Student: A tyrosine sits on one helix of this site, among a long stretch of nonpolar and charged side chains. The target is a DUF1474 family protein from Macrococcus bohemicus, and the starting design is a 69-residue minibinder.

Target: MNIKFEVDSIQAEFDFILGKLNRLKDGSKDFEDEYFSENYIPTSKDIEKFKYEYSHAKRMIESHNELLEKYLGEIKELNTKLSIINKTLWDKEKTDAPNSPKLTDASVQEE

Starting design: DDDDEEDEEIIESARRAIDEANRLIEELRAFIKEAGPDLKEALRYNIRVLRAQIQWLREFIALLEEEQQ

Co-folded model of the target and the binder:
Amino acid sequence: MNIKFEVDSIQAEFDFILGKLNRLKDGSKDFEDEYFSENYIPTSKDIEKFKYEYSHAKRMIESHNELLEKYLGEIKELNTKLSIINKTLWDKEKTDAPNSPKLTDASVQEE
Amino acid sequence: DDDDEEDEEIIESARRAIDEANRLIEELRAFIKEAGPDLKEALRYNIRVLRAQIQWLREFIALLEEEQQ
């Protein structure tokens, strides 16, 4: 197993997903600016407008959140892969570092 | 009558959207603790979007419920 290649691949996938999250931000901007600006306060007139167009607003919310959940799941998978690799490396280091009696007694003397 | 039934469906739909947004916020918060700077920034932005969704939907529900009275 080429650990360096695996880590490089995971880093590339991570960067790709980060790009998707940033594009999700761009796609949300028009919706946020129109309906959720910091100084916007709904009134009965605004509620009638939103009520009339609610199915569209709902689809926008659901699409954003569905993609967000998908990308988060992909990042969680990558973190799991990294955790497995790190554990493998730490277990390998413990085995080599404590040195078997064979390694301590024989290899040091011959080398 | 028909208006009340339609408003109830909208309110129920909006409440489900709030529940989903809250669930996502909790997932993002847990993940942010271990995220690097660039990912952390992207996740924080999405938490802000989710909070805006919740605030708007709560105010919308409150106005619809007030009209039903």

How does the binder meet that tyrosine?

Tutor: That is target Y54, and both binder helices reach it: helix 1 through I10, S13 and A14, and helix 2 through F60. All structures and binding effects here are computed, and only experiments could confirm them.

Student: The first round makes L24Q and L63M in the binder. L24, on helix 1, rests against target N65 and E69, and L63, on helix 2, against target P42, T43 and I47. What happens?

Tutor: Predicted affinity falls sharply, so the starting design remains the running best. The binder cannot be placed reliably, which leaves no new contacts to read, and the two substitutions cannot be judged separately.

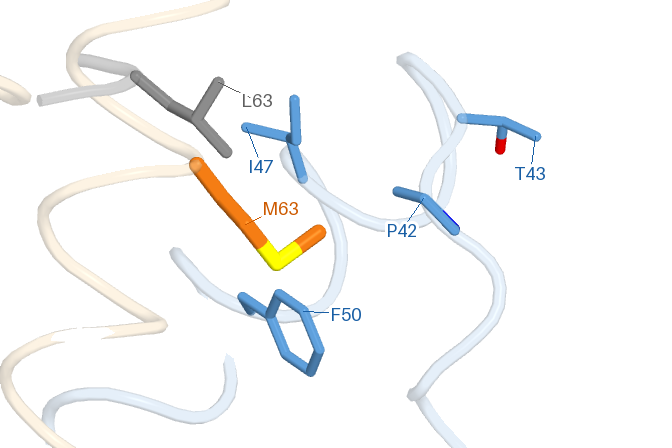
Binder L63M beside target P42, T43, I47 and F50, with the old side chain gray, the new one orange and target residues blue. Throughout, dashed lines are the polar contacts of just the one model drawn; the text follows the consensus of the predictions, so the two can differ.

Student: What about L24Y alone, replacing that same leucine next to target N65 and E69?

Tutor: It is expected to hurt badly, and the binding arrangement is uncertain. The rigid aromatic ring may not fit the space that leucine fills.

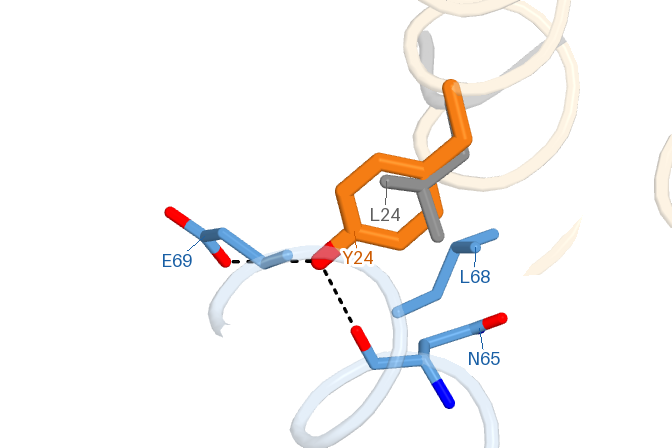
Binder L24Y with target N65, L68 and E69.

Student: Next come A14W and R48N. A14 touches target Y54 and has a backbone hydrogen bond with it, while R48, on helix 2, only grazes target E32.

Tutor: The pair is predicted to destabilize the complex. W14 meets target F50 and Y54, and N48 has no lasting contact. Binder F60 loses Y54, and binder Y45 loses its hydrogen bond to target E32. The tryptophan may crowd its neighbors, though its effect is not isolated.

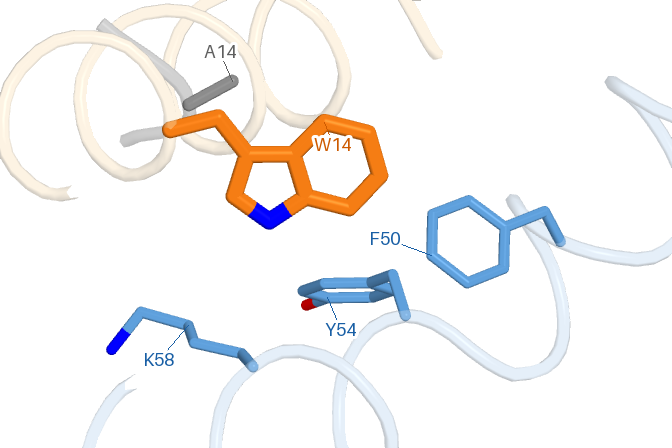
Binder A14W with target F50, Y54 and K58.

Student: L43, on helix 2, just brushes target L21. How does L43R fare?

Tutor: Predicted affinity drops steeply. R43 finds no steady partner, binder L28 leaves target L68, and the hydrogen bonds from binder Y45 and N46 to target E32 and H64 disappear. Perhaps the leucine supports the binder's own packing, which a charge would disturb.

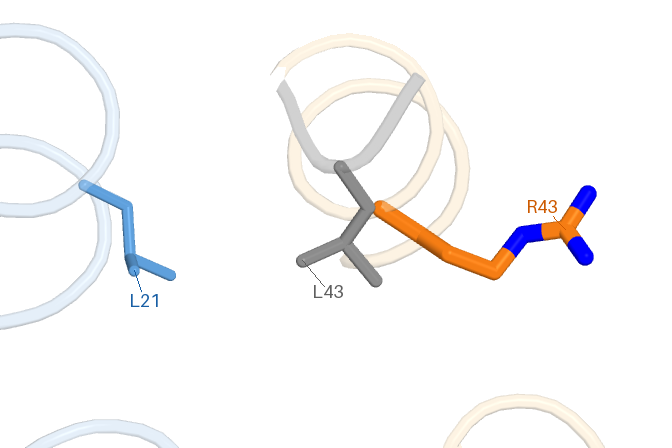
Binder L43R near target L21.

Student: And L24E, at the leucine lying against target N65 and E69?

Tutor: It is predicted to destabilize the complex greatly, with no dependable placement of the binder. Glutamate gives up nonpolar surface and probably repels target E69.

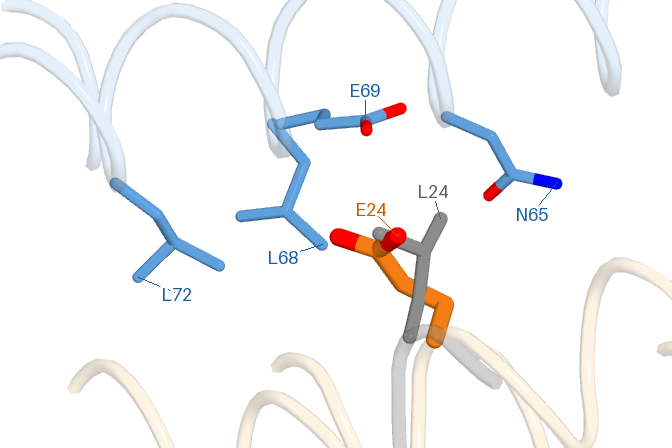
Binder L24E with target N65, L68, E69 and L72.

Student: Now A14S, L24T and E27K come together. A14 contacts target Y54, and L24 target N65 and E69. E27, on helix 1, touches target L72 and forms a salt bridge with K76, but lies near the like charge of E69.

Tutor: Predicted affinity falls a long way. T24 hydrogen-bonds to target N65 and E69, K27 pairs with E69, and S14 hardly reaches Y54. Binder R23 loses its own salt bridge to E69. The new polar contacts may not repay what is lost, but the blame cannot be divided.

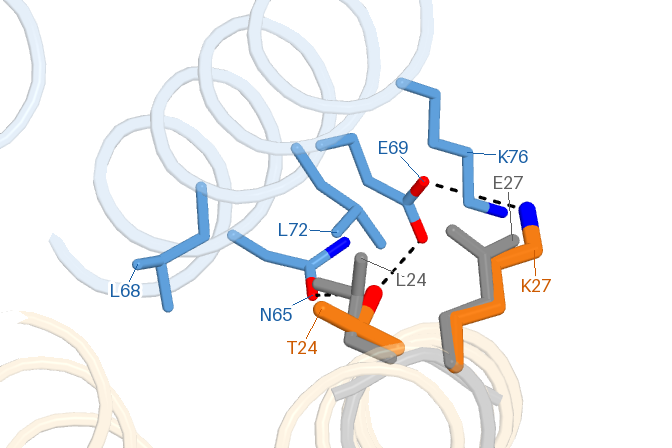
Binder L24T and E27K with target N65, L68, E69, L72 and K76.

Student: Y45, on helix 2, leans on target K25 and hydrogen-bonds to E32. What does Y45F do?

Tutor: Predicted affinity is about the same, so the substitution is not kept. F45 retains the K25 contact without the hydrogen bond, suggesting that the hydroxyl adds little.

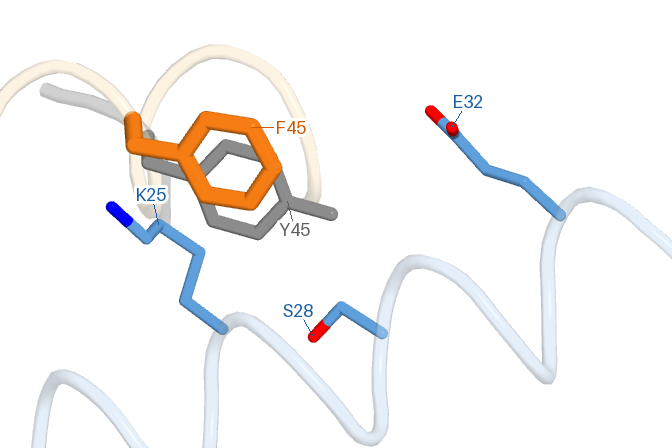
Binder Y45F with target K25, S28 and E32.

Student: What of R23I with F31D, both on helix 1? R23 has a salt bridge to target E69, and F31 sits against target L72, I75, K76 and N79.

Tutor: They are expected to hurt severely, and no trustworthy arrangement emerges. Removing a salt bridge could matter, as could placing a carboxylate against a largely nonpolar patch.

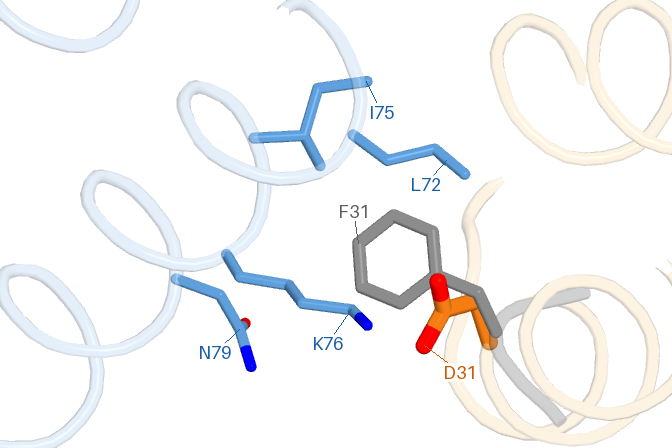
Binder F31D with target L72, I75, K76 and N79.

Student: Then E20W and A52K. E20, on helix 1, lies near the like charge of target E69, and A52, on helix 2, touches target F36.

Tutor: Predicted affinity rises, and both substitutions enter the running best. W20 spreads over target E62, N65, E66 and E69, hydrogen-bonding to E69. K52 keeps the F36 contact and adds a salt bridge to target E32. Less repulsion, broader packing and the new charge pair could each contribute.

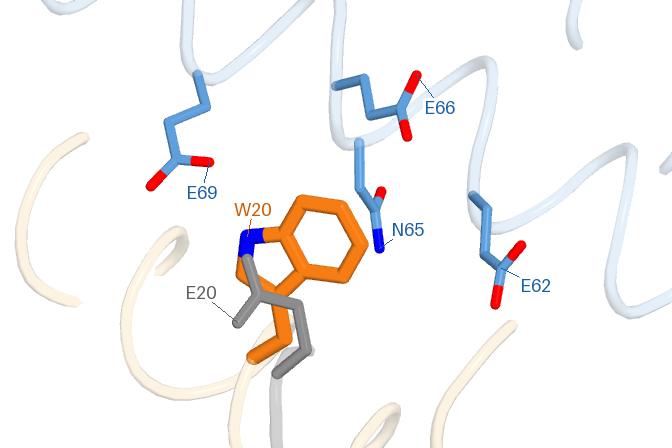
Binder E20W with target E62, N65, E66 and E69.

Student: On that background, L63I changes the leucine touching target P42, T43 and I47. Does an isomer matter?

Tutor: It is predicted to stabilize the complex and is carried forward. I63 keeps those partners and adds target S44. Binder W56, E59 and F60 gain contacts with target P42, I41 and K51, respectively. Branching closer to the backbone may seat helix 2 better against the target's loop.

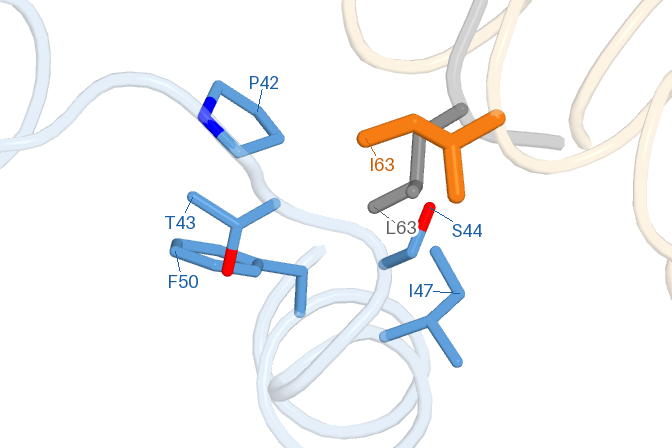
Binder L63I with target P42, T43, S44, I47 and F50.

Student: S13 touches target Y54 and hydrogen-bonds to it. What follows from S13F?

Tutor: Predicted affinity hardly moves, and serine stays. F13 reaches target Y54, K58, I61 and E62, but the hydrogen bonds to Y54 from binder positions 13 and 14 go, as does the one from binder N46 to target H64. Gains and losses may cancel.

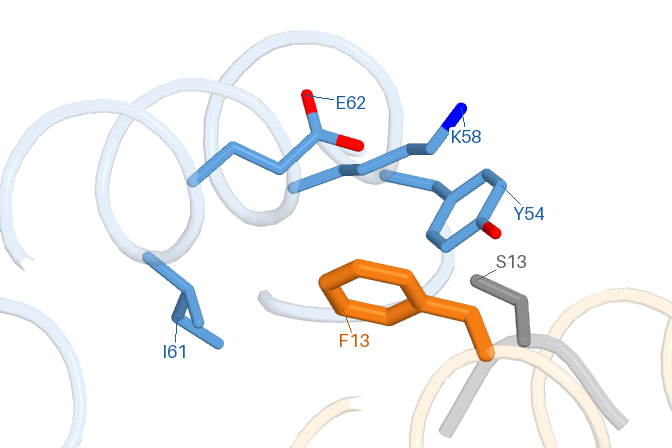
Binder S13F with target Y54, K58, I61 and E62.

Student: D38, on helix 2, makes only glancing contact with target L18. And D38E?

Tutor: It is expected to make little difference and is not adopted. The longer E38 does settle against L18, apparently to little benefit.

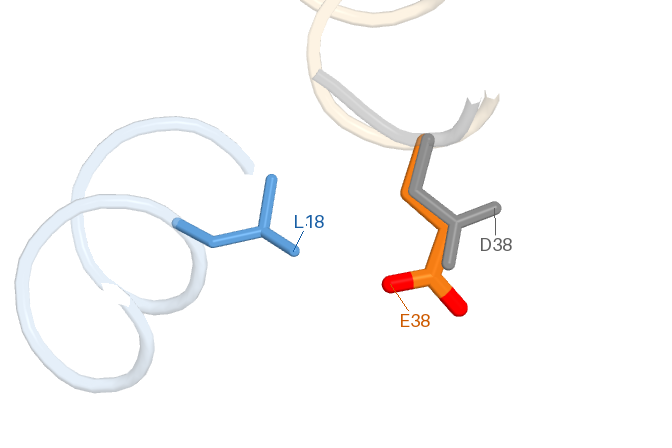
Binder D38E near target L18.

Student: How about S13R, again replacing the serine bonded to target Y54?

Tutor: Predicted affinity falls heavily. R13 gives up Y54 and lies near positively charged target K58, while binder A14 loses its backbone hydrogen bond. Since bulky phenylalanine is tolerated here, repulsion is a likelier cause than size.

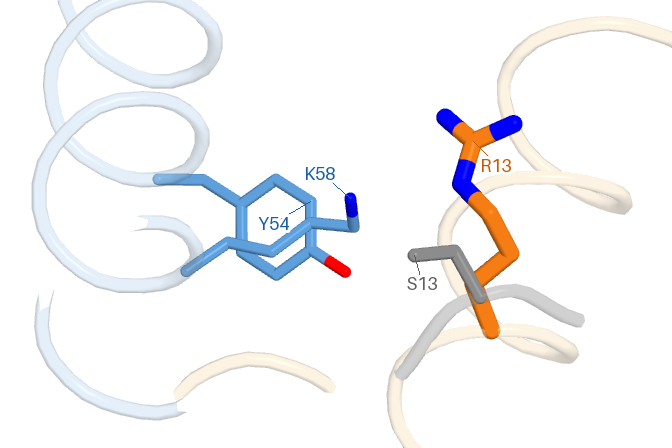
Binder S13R with target Y54 and K58.

Student: W20 covers target E62, N65, E66 and E69. What happens with W20S?

Tutor: That is expected to hurt greatly, so tryptophan stays. S20 has no persistent target contact, and gains elsewhere, such as binder L39 meeting target I75, do not compensate. This single substitution suggests that the ring's packing matters beyond simply removing the original negative charge.

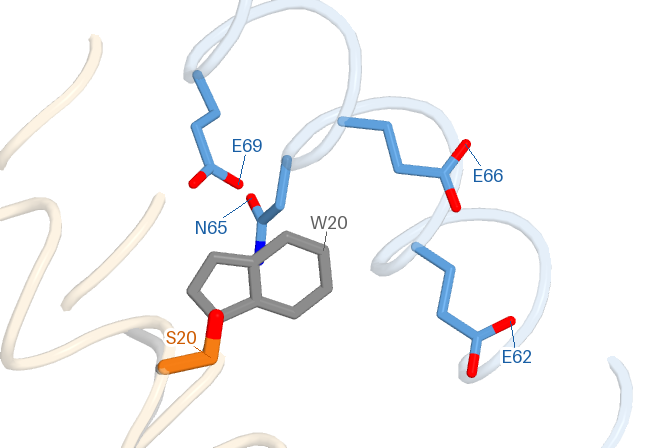
Binder W20S with target E62, N65, E66 and E69.

Student: Another round combines A14S, E34T and V49L. A14 has its backbone hydrogen bond with target Y54, E34 on helix 1 has no steady partner, and V49 on helix 2 touches target S28 and H64.

Tutor: Together they are expected to help, and all three join the running best. S14 keeps the backbone bond and adds another hydrogen bond to Y54, while binder I10 gains a backbone bond to it. L49 contacts target E32, F36 and H64, and T34 remains unengaged. Either the bonding around Y54 or the larger leucine could explain the gain.

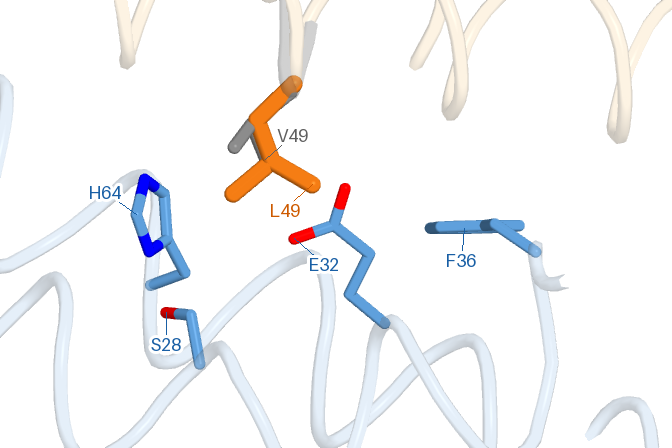
Binder V49L with target S28, E32, F36 and H64.

Student: What about L39R, Y45D and L57R, all on helix 2? L39 touches target F14, Y45 meets target K25 and E32, and L57 rests on target I61.

Tutor: They are predicted to destabilize the complex strongly and are dropped. R39 reaches target F14 and L18, D45 forms a salt bridge with K25, and R57 still touches I61. However, binder I10 and S14 lose their backbone bonds to target Y54. Holding charges against nonpolar side chains is probably costly, though no single substitution is isolated.

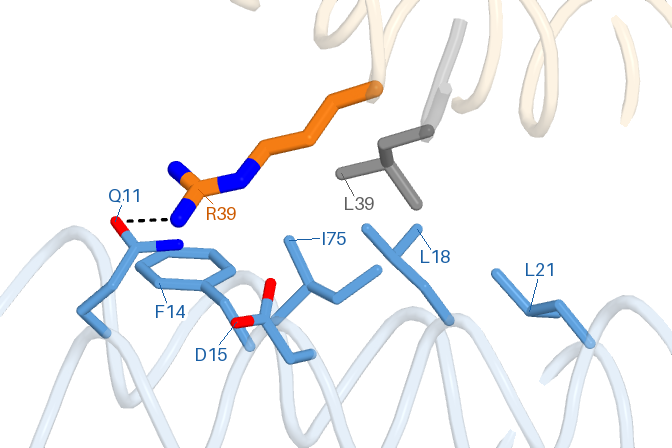
Binder L39R with target F14, L18, L21 and I75 among the surrounding residues.

Student: Next are D38F, Y45F and L50T. D38 skims target L18, Y45 contacts target K25 and E32, and L50, on helix 2, sits against target L68.

Tutor: Predicted affinity plunges, and the binder's position is too uncertain to describe contacts. Y45F is roughly neutral alone in an earlier round, so suspicion falls on D38F or on the smaller, more polar T50.

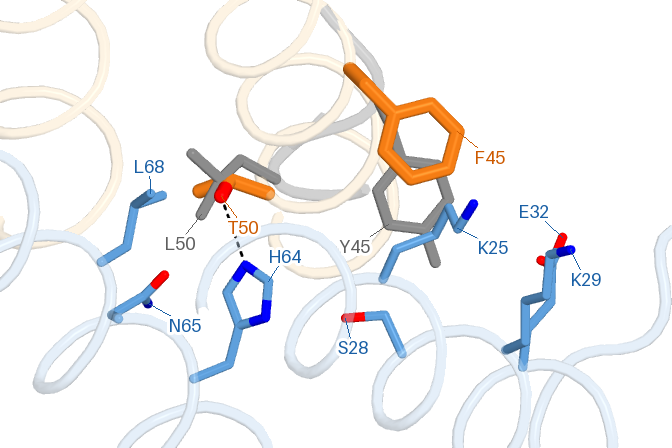
Binder Y45F and L50T with target K25, S28, K29, E32, H64, N65 and L68.

Student: And E27K, D38V and L39N? In the running best, E27 only brushes target L72, D38 grazes target L18, and L39 rests on target F14.

Tutor: The set is expected to hurt a great deal and is not kept. K27 pairs with target E69, V38 has no stable contact, and N39 trades F14 for a faint touch on L18. Binder N46 also loses its bond to target H64. Lost nonpolar packing at position 39 is one plausible cause.

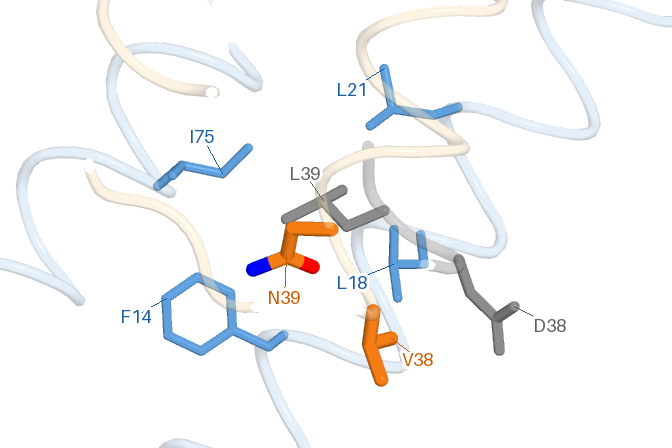
Binder L39N and D38V with target F14, L18, L21 and I75.

Student: Which design comes out best overall?

Tutor: The one carrying A14S, E20W, E34T, V49L, A52K and L63I. Its predicted affinity is far above that of the start, and its interface is modelled with confidence.

Final design: DDDDEEDEEIIESSRRAIDWANRLIEELRAFIKTAGPDLKEALRYNIRLLRKQIQWLREFIAILEEEQQ

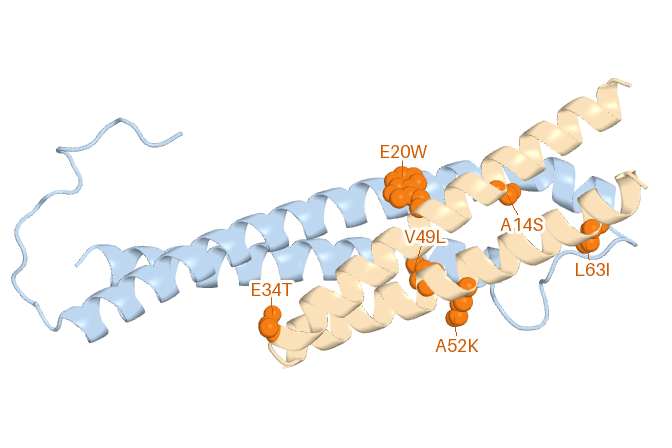
The final complex, with the target pale blue, the binder pale orange and side chains that differ from the start as orange spheres.

Student: So what does this target want from a binder?

Tutor: On binder helix 1, the predictions favor a broad tryptophan at 20, across target E62 to E69, and leucine at 24. Serines at binder 13 and 14 supply hydrogen bonds to target Y54, while binder L28 and F31 cover the patch around target L72.

On helix 2, they favor isoleucine at 63 against the target's loop, beside aromatic binder W56 and F60, which are never varied. Leucines at binder 39, 49, 50 and 57 and lysine at 52 also look suitable, though that evidence comes from combined substitutions.

They disfavor arginine at binder 13 or 43, tyrosine or glutamate at 24, and shrinking 20 to serine. More broadly, they argue against trading nonpolar packing for polar or charged groups, even when a new hydrogen bond or salt bridge appears.